Researcher: The target is a putative bacterial pre-16S rRNA nuclease, possibly one domain of it, and the design is a 64-residue minibinder.

Target: MRILAIDYGRKKCGIAITDKENKVVIPYGIIKTSEIFEKLKEIINQKGIKKIVIGLPLSLSGKEVEITKDVYNFKEKIEKKFHLEVILFDERMTSKIFKEKNSDDLSAMVILENYLKFSKIQKSS

Starting design: GEPFETNLSPKEILELAYYIILKYGITSEERLEDIISEMPFERIRRRYYAAFKKAFDEIKRLAQ

Predicted starting complex, target first:
């Protein structure tokens, strides 16, 4: 079951995927948000994506911020267009891979790595 | 399709290569090439391949 993660932004989205063995998380690049549905269709078909994880932006106290509504709308559009399971995953504890900041595709990679780690803990217990 | 973009510097791409190889325990060149082949397209893959090959060879050398 291959999974795609999205770090959603109003102008650009970062993308990460699991590899064909569904074991390694790979940053997959940055896509203009205006082109996201066309590019997702290509990726989903070419890679056999079965699930999408989208980072859920919240304030540190857990309150919704302005872009949170855009993410909810984006999830709904993906579900209607692609008929795939879409999971919103809390971004509040996103770690850095580099000293300064992650690029959007690395942020998506961290979202996907954290989602997979959380899911393994739930299943193994 | 059209190439995807990345904003990573050459140094950051190399750091990412070390991160992936070490985190996921990539020990064979065949596995490395499979992973790189998954990356989107020509310009990005070429930049990543050079960095990943360099990191892989260095890690292999240090392990010997």
């Amino acid at each position: 079951m291959r999974i795609l993660a999205i770090d959603y932004g109003r102008k650009k989205c970062g993308i990460a995927i699991t590899d064909k063995e569904n074991k390694v998380v790979i940053p997959y690049g940055i896509i203009k948000t205006s082109e996201i549905f066309e590019k997702l269709k290509e990726i989903i078909n070419q890679k056999g994506i079965k699930k999408i994880v989208i980072g859920l932006p919240l304030s540190l106290s857990g309150k919704e911020v302005e872009i949170t509504k855009d993410v909810y709308n984006f999830k709904e559009k993906i579900e209607k267009k692609f008929h795939l399971e879409v999971i919103l995953f809390d971004e509040r504890m996103t770690s850095k891979i580099f000293k300064e900041k992650n690029s959007d595709d690395l942020s998506a990679m961290v979202i996907l790595e954290n989602y997979l780690k959380f899911s393994k803990i739930q299943k193994s217990s | 399709g059209e190439p995807f973009e990345t904003n990573l510097s050459p140094k950051e791409i190399l750091e990412l290569a070390y991160y992936i190889i070490l985190k996921y325990g990539i020990t064979s060149e065949e596995r490395l090439e499979d992973i790189i082949s998954e990356m989107p397209f020509e310009r990005i893959r070429r930049r990543y391949y050079a960095a990943f090959k360099k990191a892989f060879d260095e890690i292999k050398r240090l392990a010997q």

How does it sit?

Modeller: Every structure and outcome here is a computed prediction, not an assay result. The binder's opening loop runs along a target strand, with E5 pairing backbone to backbone with target I30. Helix 1 lies across target F98, L106, M109 and E113. Helix 2 and the following loop cover target V24, I26 and Y28 and meet several charged residues. Each variant is built on and compared with the best design so far, the reference.

Researcher: What does P to L at position 40 do, in the loop after helix 2?

Modeller: It is predicted to weaken binding greatly. Like proline, leucine rests on target Y28, and it adds a backbone hydrogen bond there. But binder F4 shifts from target Y28, K39 and I43 toward K12, I30 and K32. Proline's rigidity may help keep this region in place.

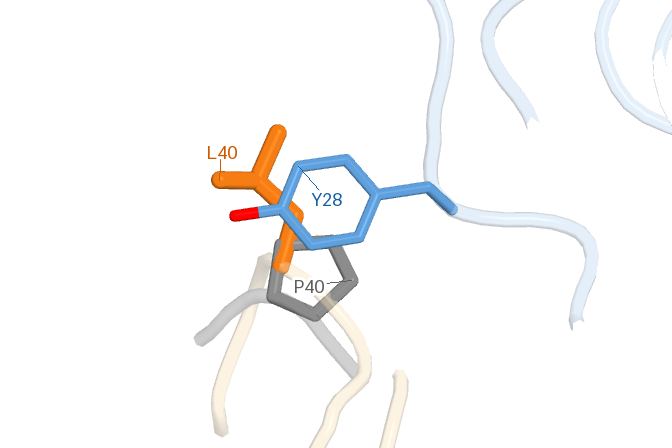
P to L at position 40 beside target Y28, with the old side chain gray, the new one orange and target residues blue. In every panel, a dashed line is a polar contact in that particular model; the text counts only contacts that most of the models share.

Researcher: And E to P at position 2 with M to L at position 39, both in loops?

Modeller: The pair is predicted to strengthen binding and becomes the reference. Binder E2 has no lasting contact, while proline grazes target E35 and K39. Binder residue 39 moves from target I26 to Y28, where branched leucine may fit better than flexible methionine. This variant alone cannot divide the credit.

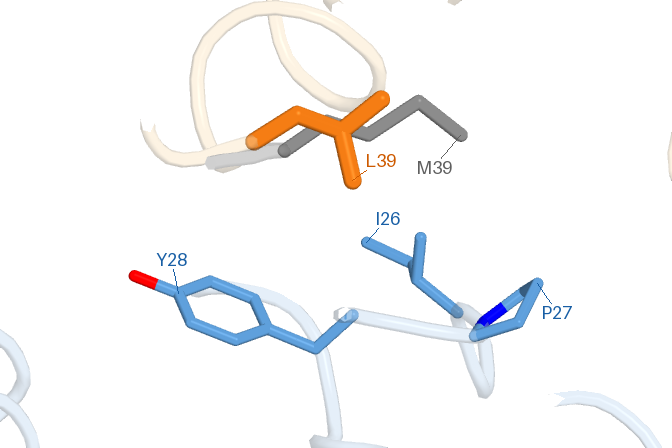
M to L at position 39, with target I26, P27 and Y28.

Researcher: What about E to N at position 15 in helix 1, plus R to D at position 31 in helix 2?

Modeller: Predicted binding weakens sharply. Binder residue 15 still touches target F98, but R31's salt bridges to target D19 and E21 vanish, and aspartate holds no contact. Putting an acid beside two acids is the likelier cause.

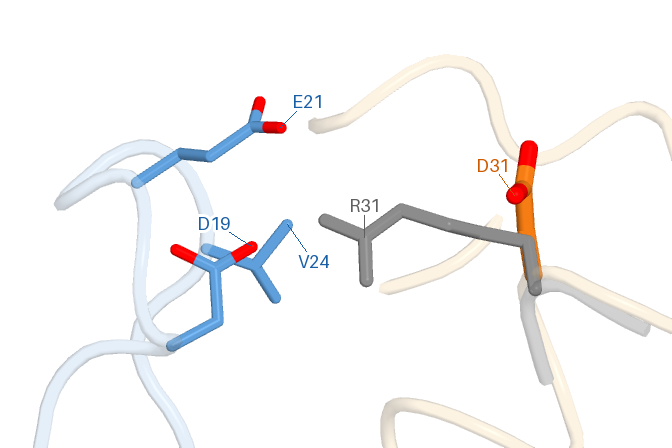
R to D at position 31, with target D19, E21 and V24.

Researcher: Suppose we take E to Y at position 5 in the opening loop and I to E at position 35 in helix 2?

Modeller: That is predicted to weaken binding severely, and no reliable pose emerges. In the reference, binder E5 forms a salt bridge with target K12, and I35 covers target V24 and I26. A charge would suit that hydrophobic patch poorly, though either edit could be responsible.

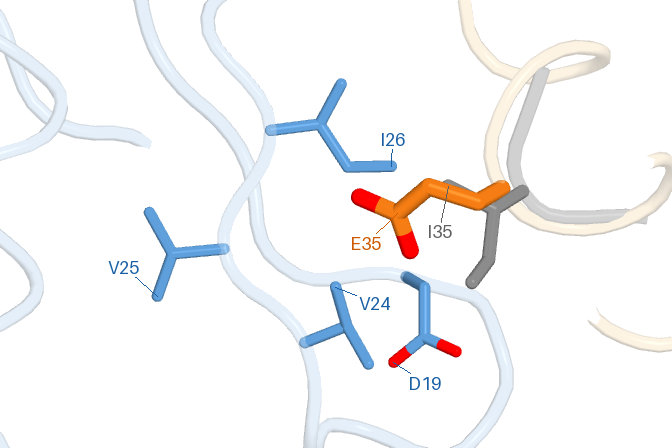
I to E at position 35, with the variant overlaid on the earlier pose beside target D19, V24, V25 and I26.

Researcher: How about F to S at position 4 in the opening loop, with Y to I at position 24 in helix 1?

Modeller: A large weakening is predicted, again without a trustworthy pose. Binder F4 normally nestles among target Y28, I31, K39 and I43, a space serine is too small to fill. Binder Y24 lies against target K23 and V24 and hydrogen-bonds to E113, which isoleucine's side chain cannot do. Either loss might suffice.

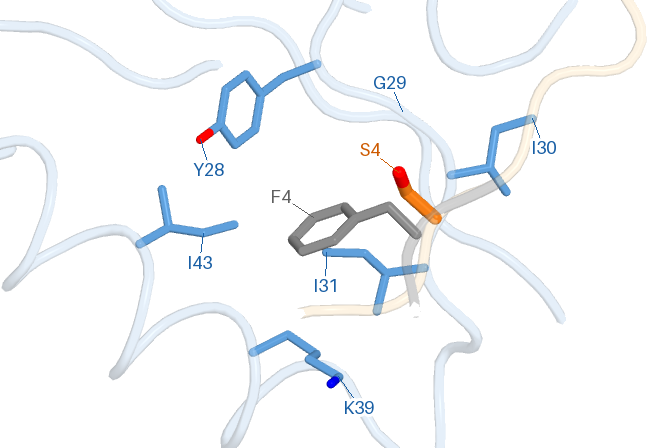
F to S at position 4, with target Y28, I31, K39 and I43.

Researcher: Within helix 2, what of R to K at position 31 and E to F at position 38?

Modeller: Together they are predicted to weaken binding greatly. Lysine keeps the bridge to target D19 but misses E21. Phenylalanine lies against target R2, D19 and I26, yet cannot replace glutamate's salt bridges to R2 and K47. The added packing apparently fails to repay the lost charge pairs.

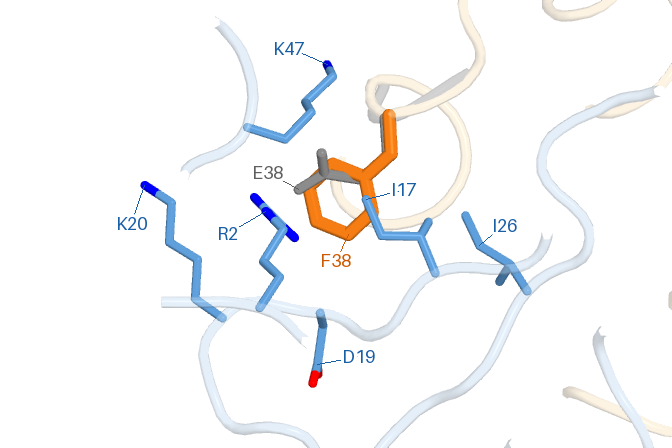
E to F at position 38, with target R2, D19, I26 and K47.

Researcher: What does Y to M at position 24 do alone?

Modeller: Binding is predicted to weaken drastically, with no dependable pose. This single edit shows how much the model relies on binder Y24. Methionine is hydrophobic, but has neither the ring that meets target K23 and V24 nor the hydroxyl that reaches E113.

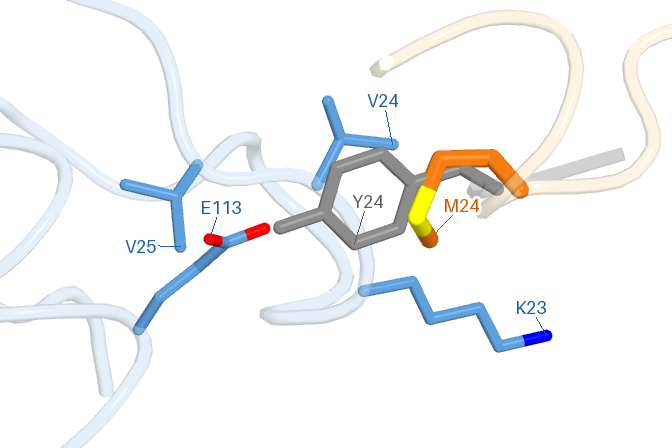
Y to M at position 24, with target K23, V24, V25 and E113.

Researcher: And Y to K at position 24 with I to S at position 35?

Modeller: These too are predicted to weaken binding heavily, leaving the pose unresolved. Lysine could in principle pair with target E113, but it lacks the ring, and serine offers little cover for target V24 and I26. Both edits plausibly strip packing from around target V24.

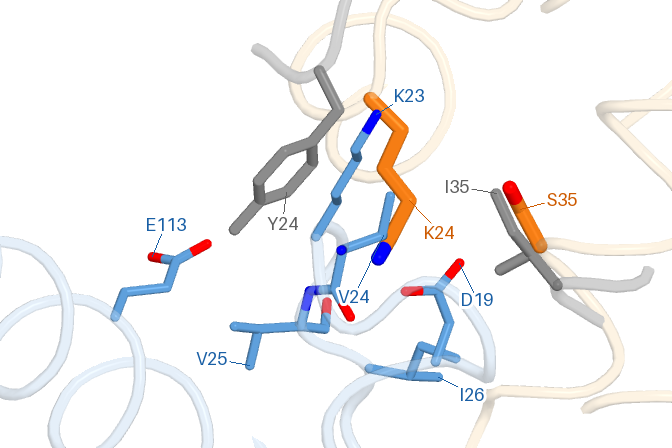
Y to K at position 24 and I to S at position 35, overlaid on the earlier pose beside target K23, V24, I26 and E113.

Researcher: Next, K to R at position 23 in helix 1, and E to Q at position 38?

Modeller: The prediction is much weaker binding. Arginine only brushes target E113, where lysine packs. Glutamine hydrogen-bonds to target R2 but forfeits the salt bridges to R2 and K47, and binder R31 loses target E21. As with phenylalanine, this suggests position 38 needs its charge, although neither edit there stands alone.

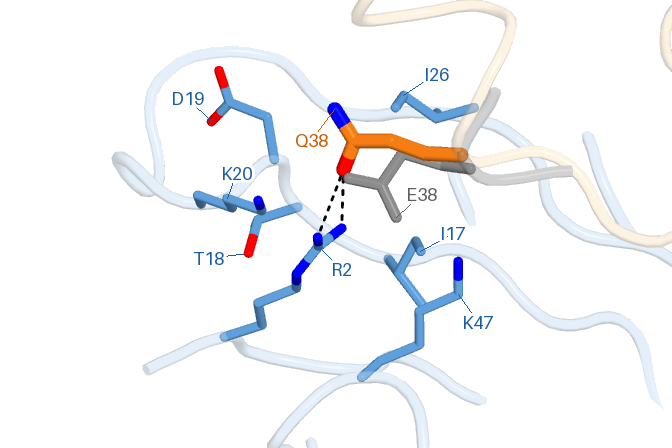
E to Q at position 38, with target R2, K20, I26 and K47.

Researcher: What happens with L to A at position 16, in helix 1?

Modeller: It is predicted to weaken binding. Leucine spans target P27, L106 and M109, whereas alanine touches only F98. Binder N7 gains contacts, but these seem not to compensate for leaving that hydrophobic surface underfilled.

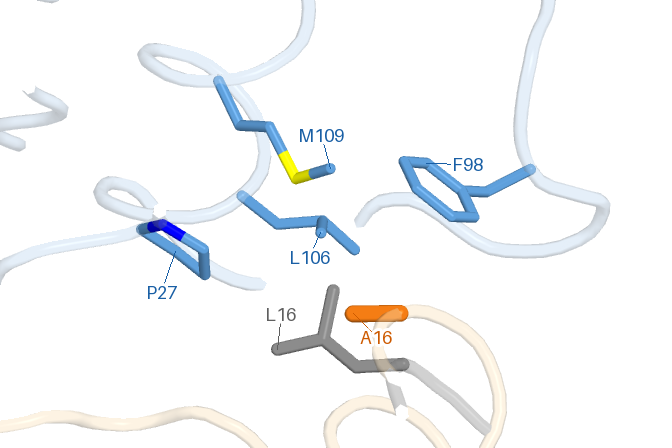
L to A at position 16, with target P27, F98, L106 and M109.

Researcher: In the opening loop, what about E to Y at position 5 with L to M at position 8?

Modeller: This variant is predicted to strengthen binding, so it becomes the reference. Tyrosine gives up the salt bridge to target K12 but keeps the backbone pairing and packing with I30. Methionine retains target L106 and also reaches P27, while binder N7 gains target I30 and S103. A better-seated loop may explain the gain. Since Y5 is acceptable here, I to E at position 35 looks the likelier cause of that earlier lost pose.

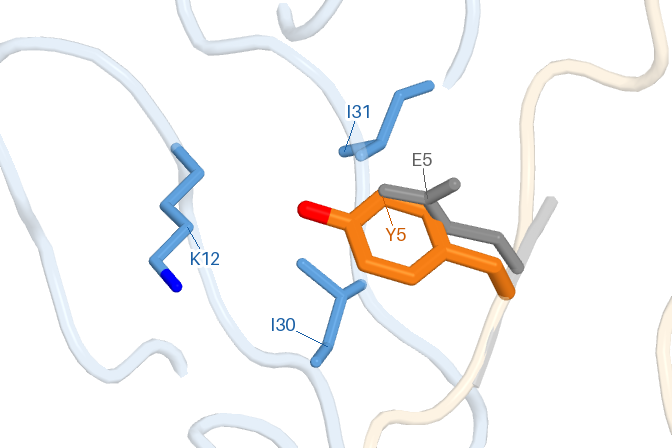
E to Y at position 5, with target K12, I30 and I31.

Researcher: And N to D at position 7 in that loop, with Y to F at position 24?

Modeller: Predicted binding weakens. Aspartate gains a salt bridge to target K12 but loses S103. Phenylalanine stays against target K23 and V24, without the hydrogen bond to E113. The pose survives, suggesting the ring holds it, while the missing hydroxyl may account for part of the loss.

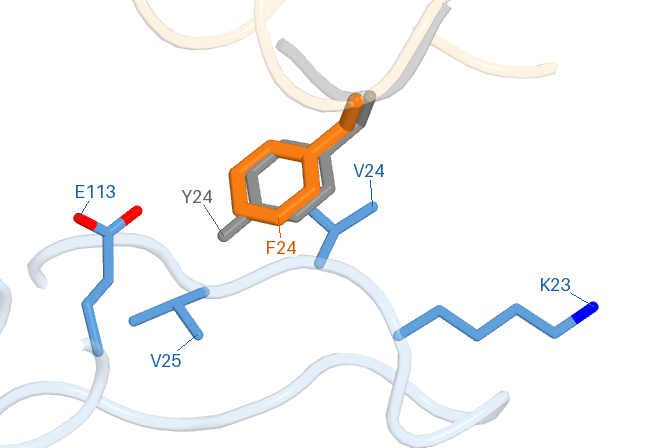
Y to F at position 24, with target K23, V24, V25 and E113.

Researcher: What about F to N at position 41, in the loop after helix 2?

Modeller: It is predicted to strengthen binding and is carried forward. Neither side chain has a persistent target contact. Binder I20 gains packing on target I26, and E38 on target K47, so the effect may be indirect, but the contacts don't really explain it.

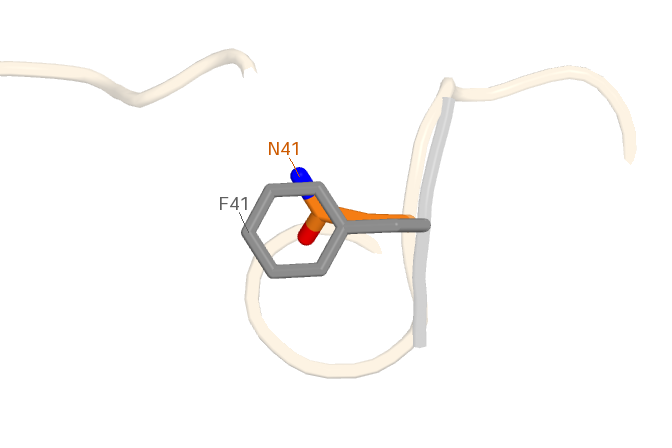
F to N at position 41, with no target residue near enough to draw.

Researcher: Nearby, what of P to I at position 40 and I to L at position 44, in helix 3?

Modeller: They are predicted to weaken binding considerably, by a large margin. Binder residue 40 moves from target Y28 to I26, and residue 44 only skims the target either way. Farther off, binder M8 loses target P27 and R31 loses target E21. Replacing this proline again accompanies distant shifts, consistent with a role in shaping the loop.

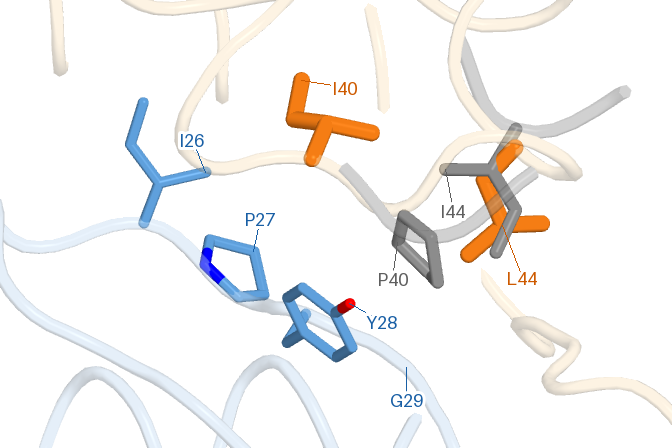
P to I at position 40 and I to L at position 44, with the old binder overlaid on the new pose beside target I26, P27, Y28 and G29.

Researcher: What if position 2 goes back, P to E?

Modeller: Predicted binding is essentially unchanged, and the reference keeps proline. The contact with target E35 goes, while binder P3 picks up target I31 and K39. This hints that M to L at position 39 supplied the earlier gain, though the design has changed since.

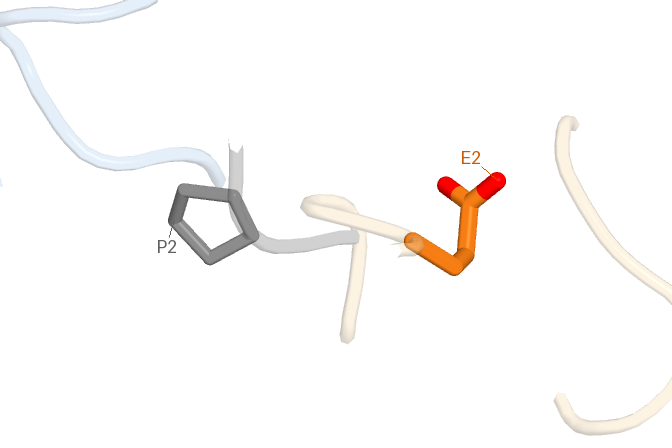
P to E at position 2, with the old binder overlaid on the new pose and no target residue within drawing range.

Researcher: In helix 1, how do I to L at position 20 and Y to I at position 24 fare?

Modeller: The pair is predicted to weaken binding greatly. Binder I20's contact with target I26 disappears, as do Y24's packing and its hydrogen bonds to target E113 and the V25 backbone. Neither replacement holds a contact. Losing the ring could be enough, so leucine's share is unclear.

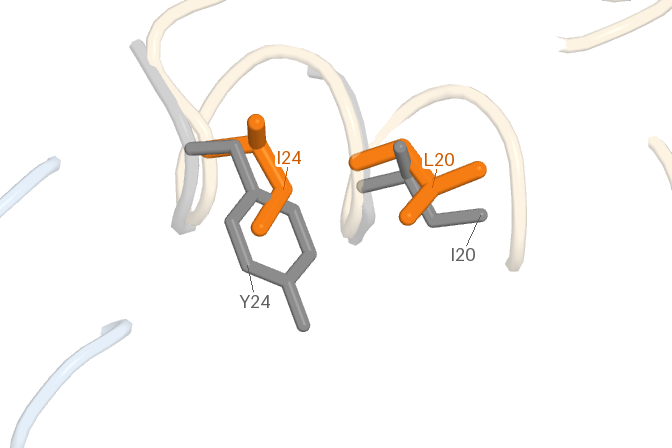
I to L at position 20 and Y to I at position 24, with the old binder overlaid on the new pose and no target residue near enough to show.

Researcher: And E to W at position 15?

Modeller: It is predicted to leave binding about the same, so the reference stands. Glutamate has no stable contact here, and tryptophan reaches target F98. However, binder Y19 loses F98 and T6 loses its hydrogen bond to target S103, so the changes may cancel.

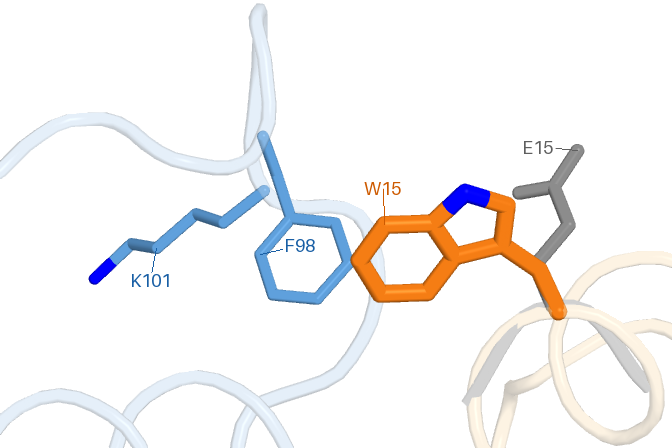
E to W at position 15, with target F98 and K101.

Researcher: Which design is best overall?

Modeller: The one carrying binder P2, Y5, M8, L39 and N41. It is predicted to bind far more strongly than the start, with a confidently modelled interface.

Final design: GPPFYTNMSPKEILELAYYIILKYGITSEERLEDIISELPNERIRRRYYAAFKKAFDEIKRLAQ

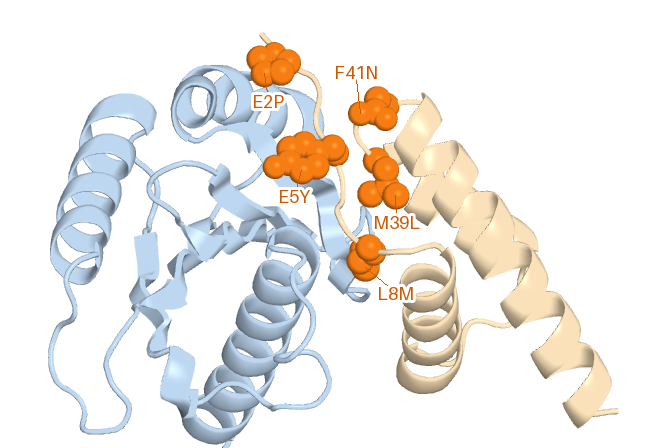
The final complex, with the target pale blue, the binder pale orange and side chains that differ from the start as orange spheres.

Researcher: So what does this target want from a binder?

Modeller: The predictions favor a hydrophobic centre flanked by matched charges. Single edits support tyrosine at binder position 24, packing on target V24 and bonding to E113, leucine at 16 over target P27 and M109, proline at 40 against target Y28, and asparagine over phenylalanine at 41.

Paired edits suggest keeping the binder's aromatic F4 and hydrophobic M8, I35 and L39, with R31 facing target D19 and E21, and E38 facing target R2 and K47. Binder position 5 pairs through its backbone and accepts tyrosine, while 2 and 15 tolerate some change.

The predictions argue against removing the ring at 24, shrinking 16, replacing proline 40, making 35 polar, or cancelling the charges at 31 and 38.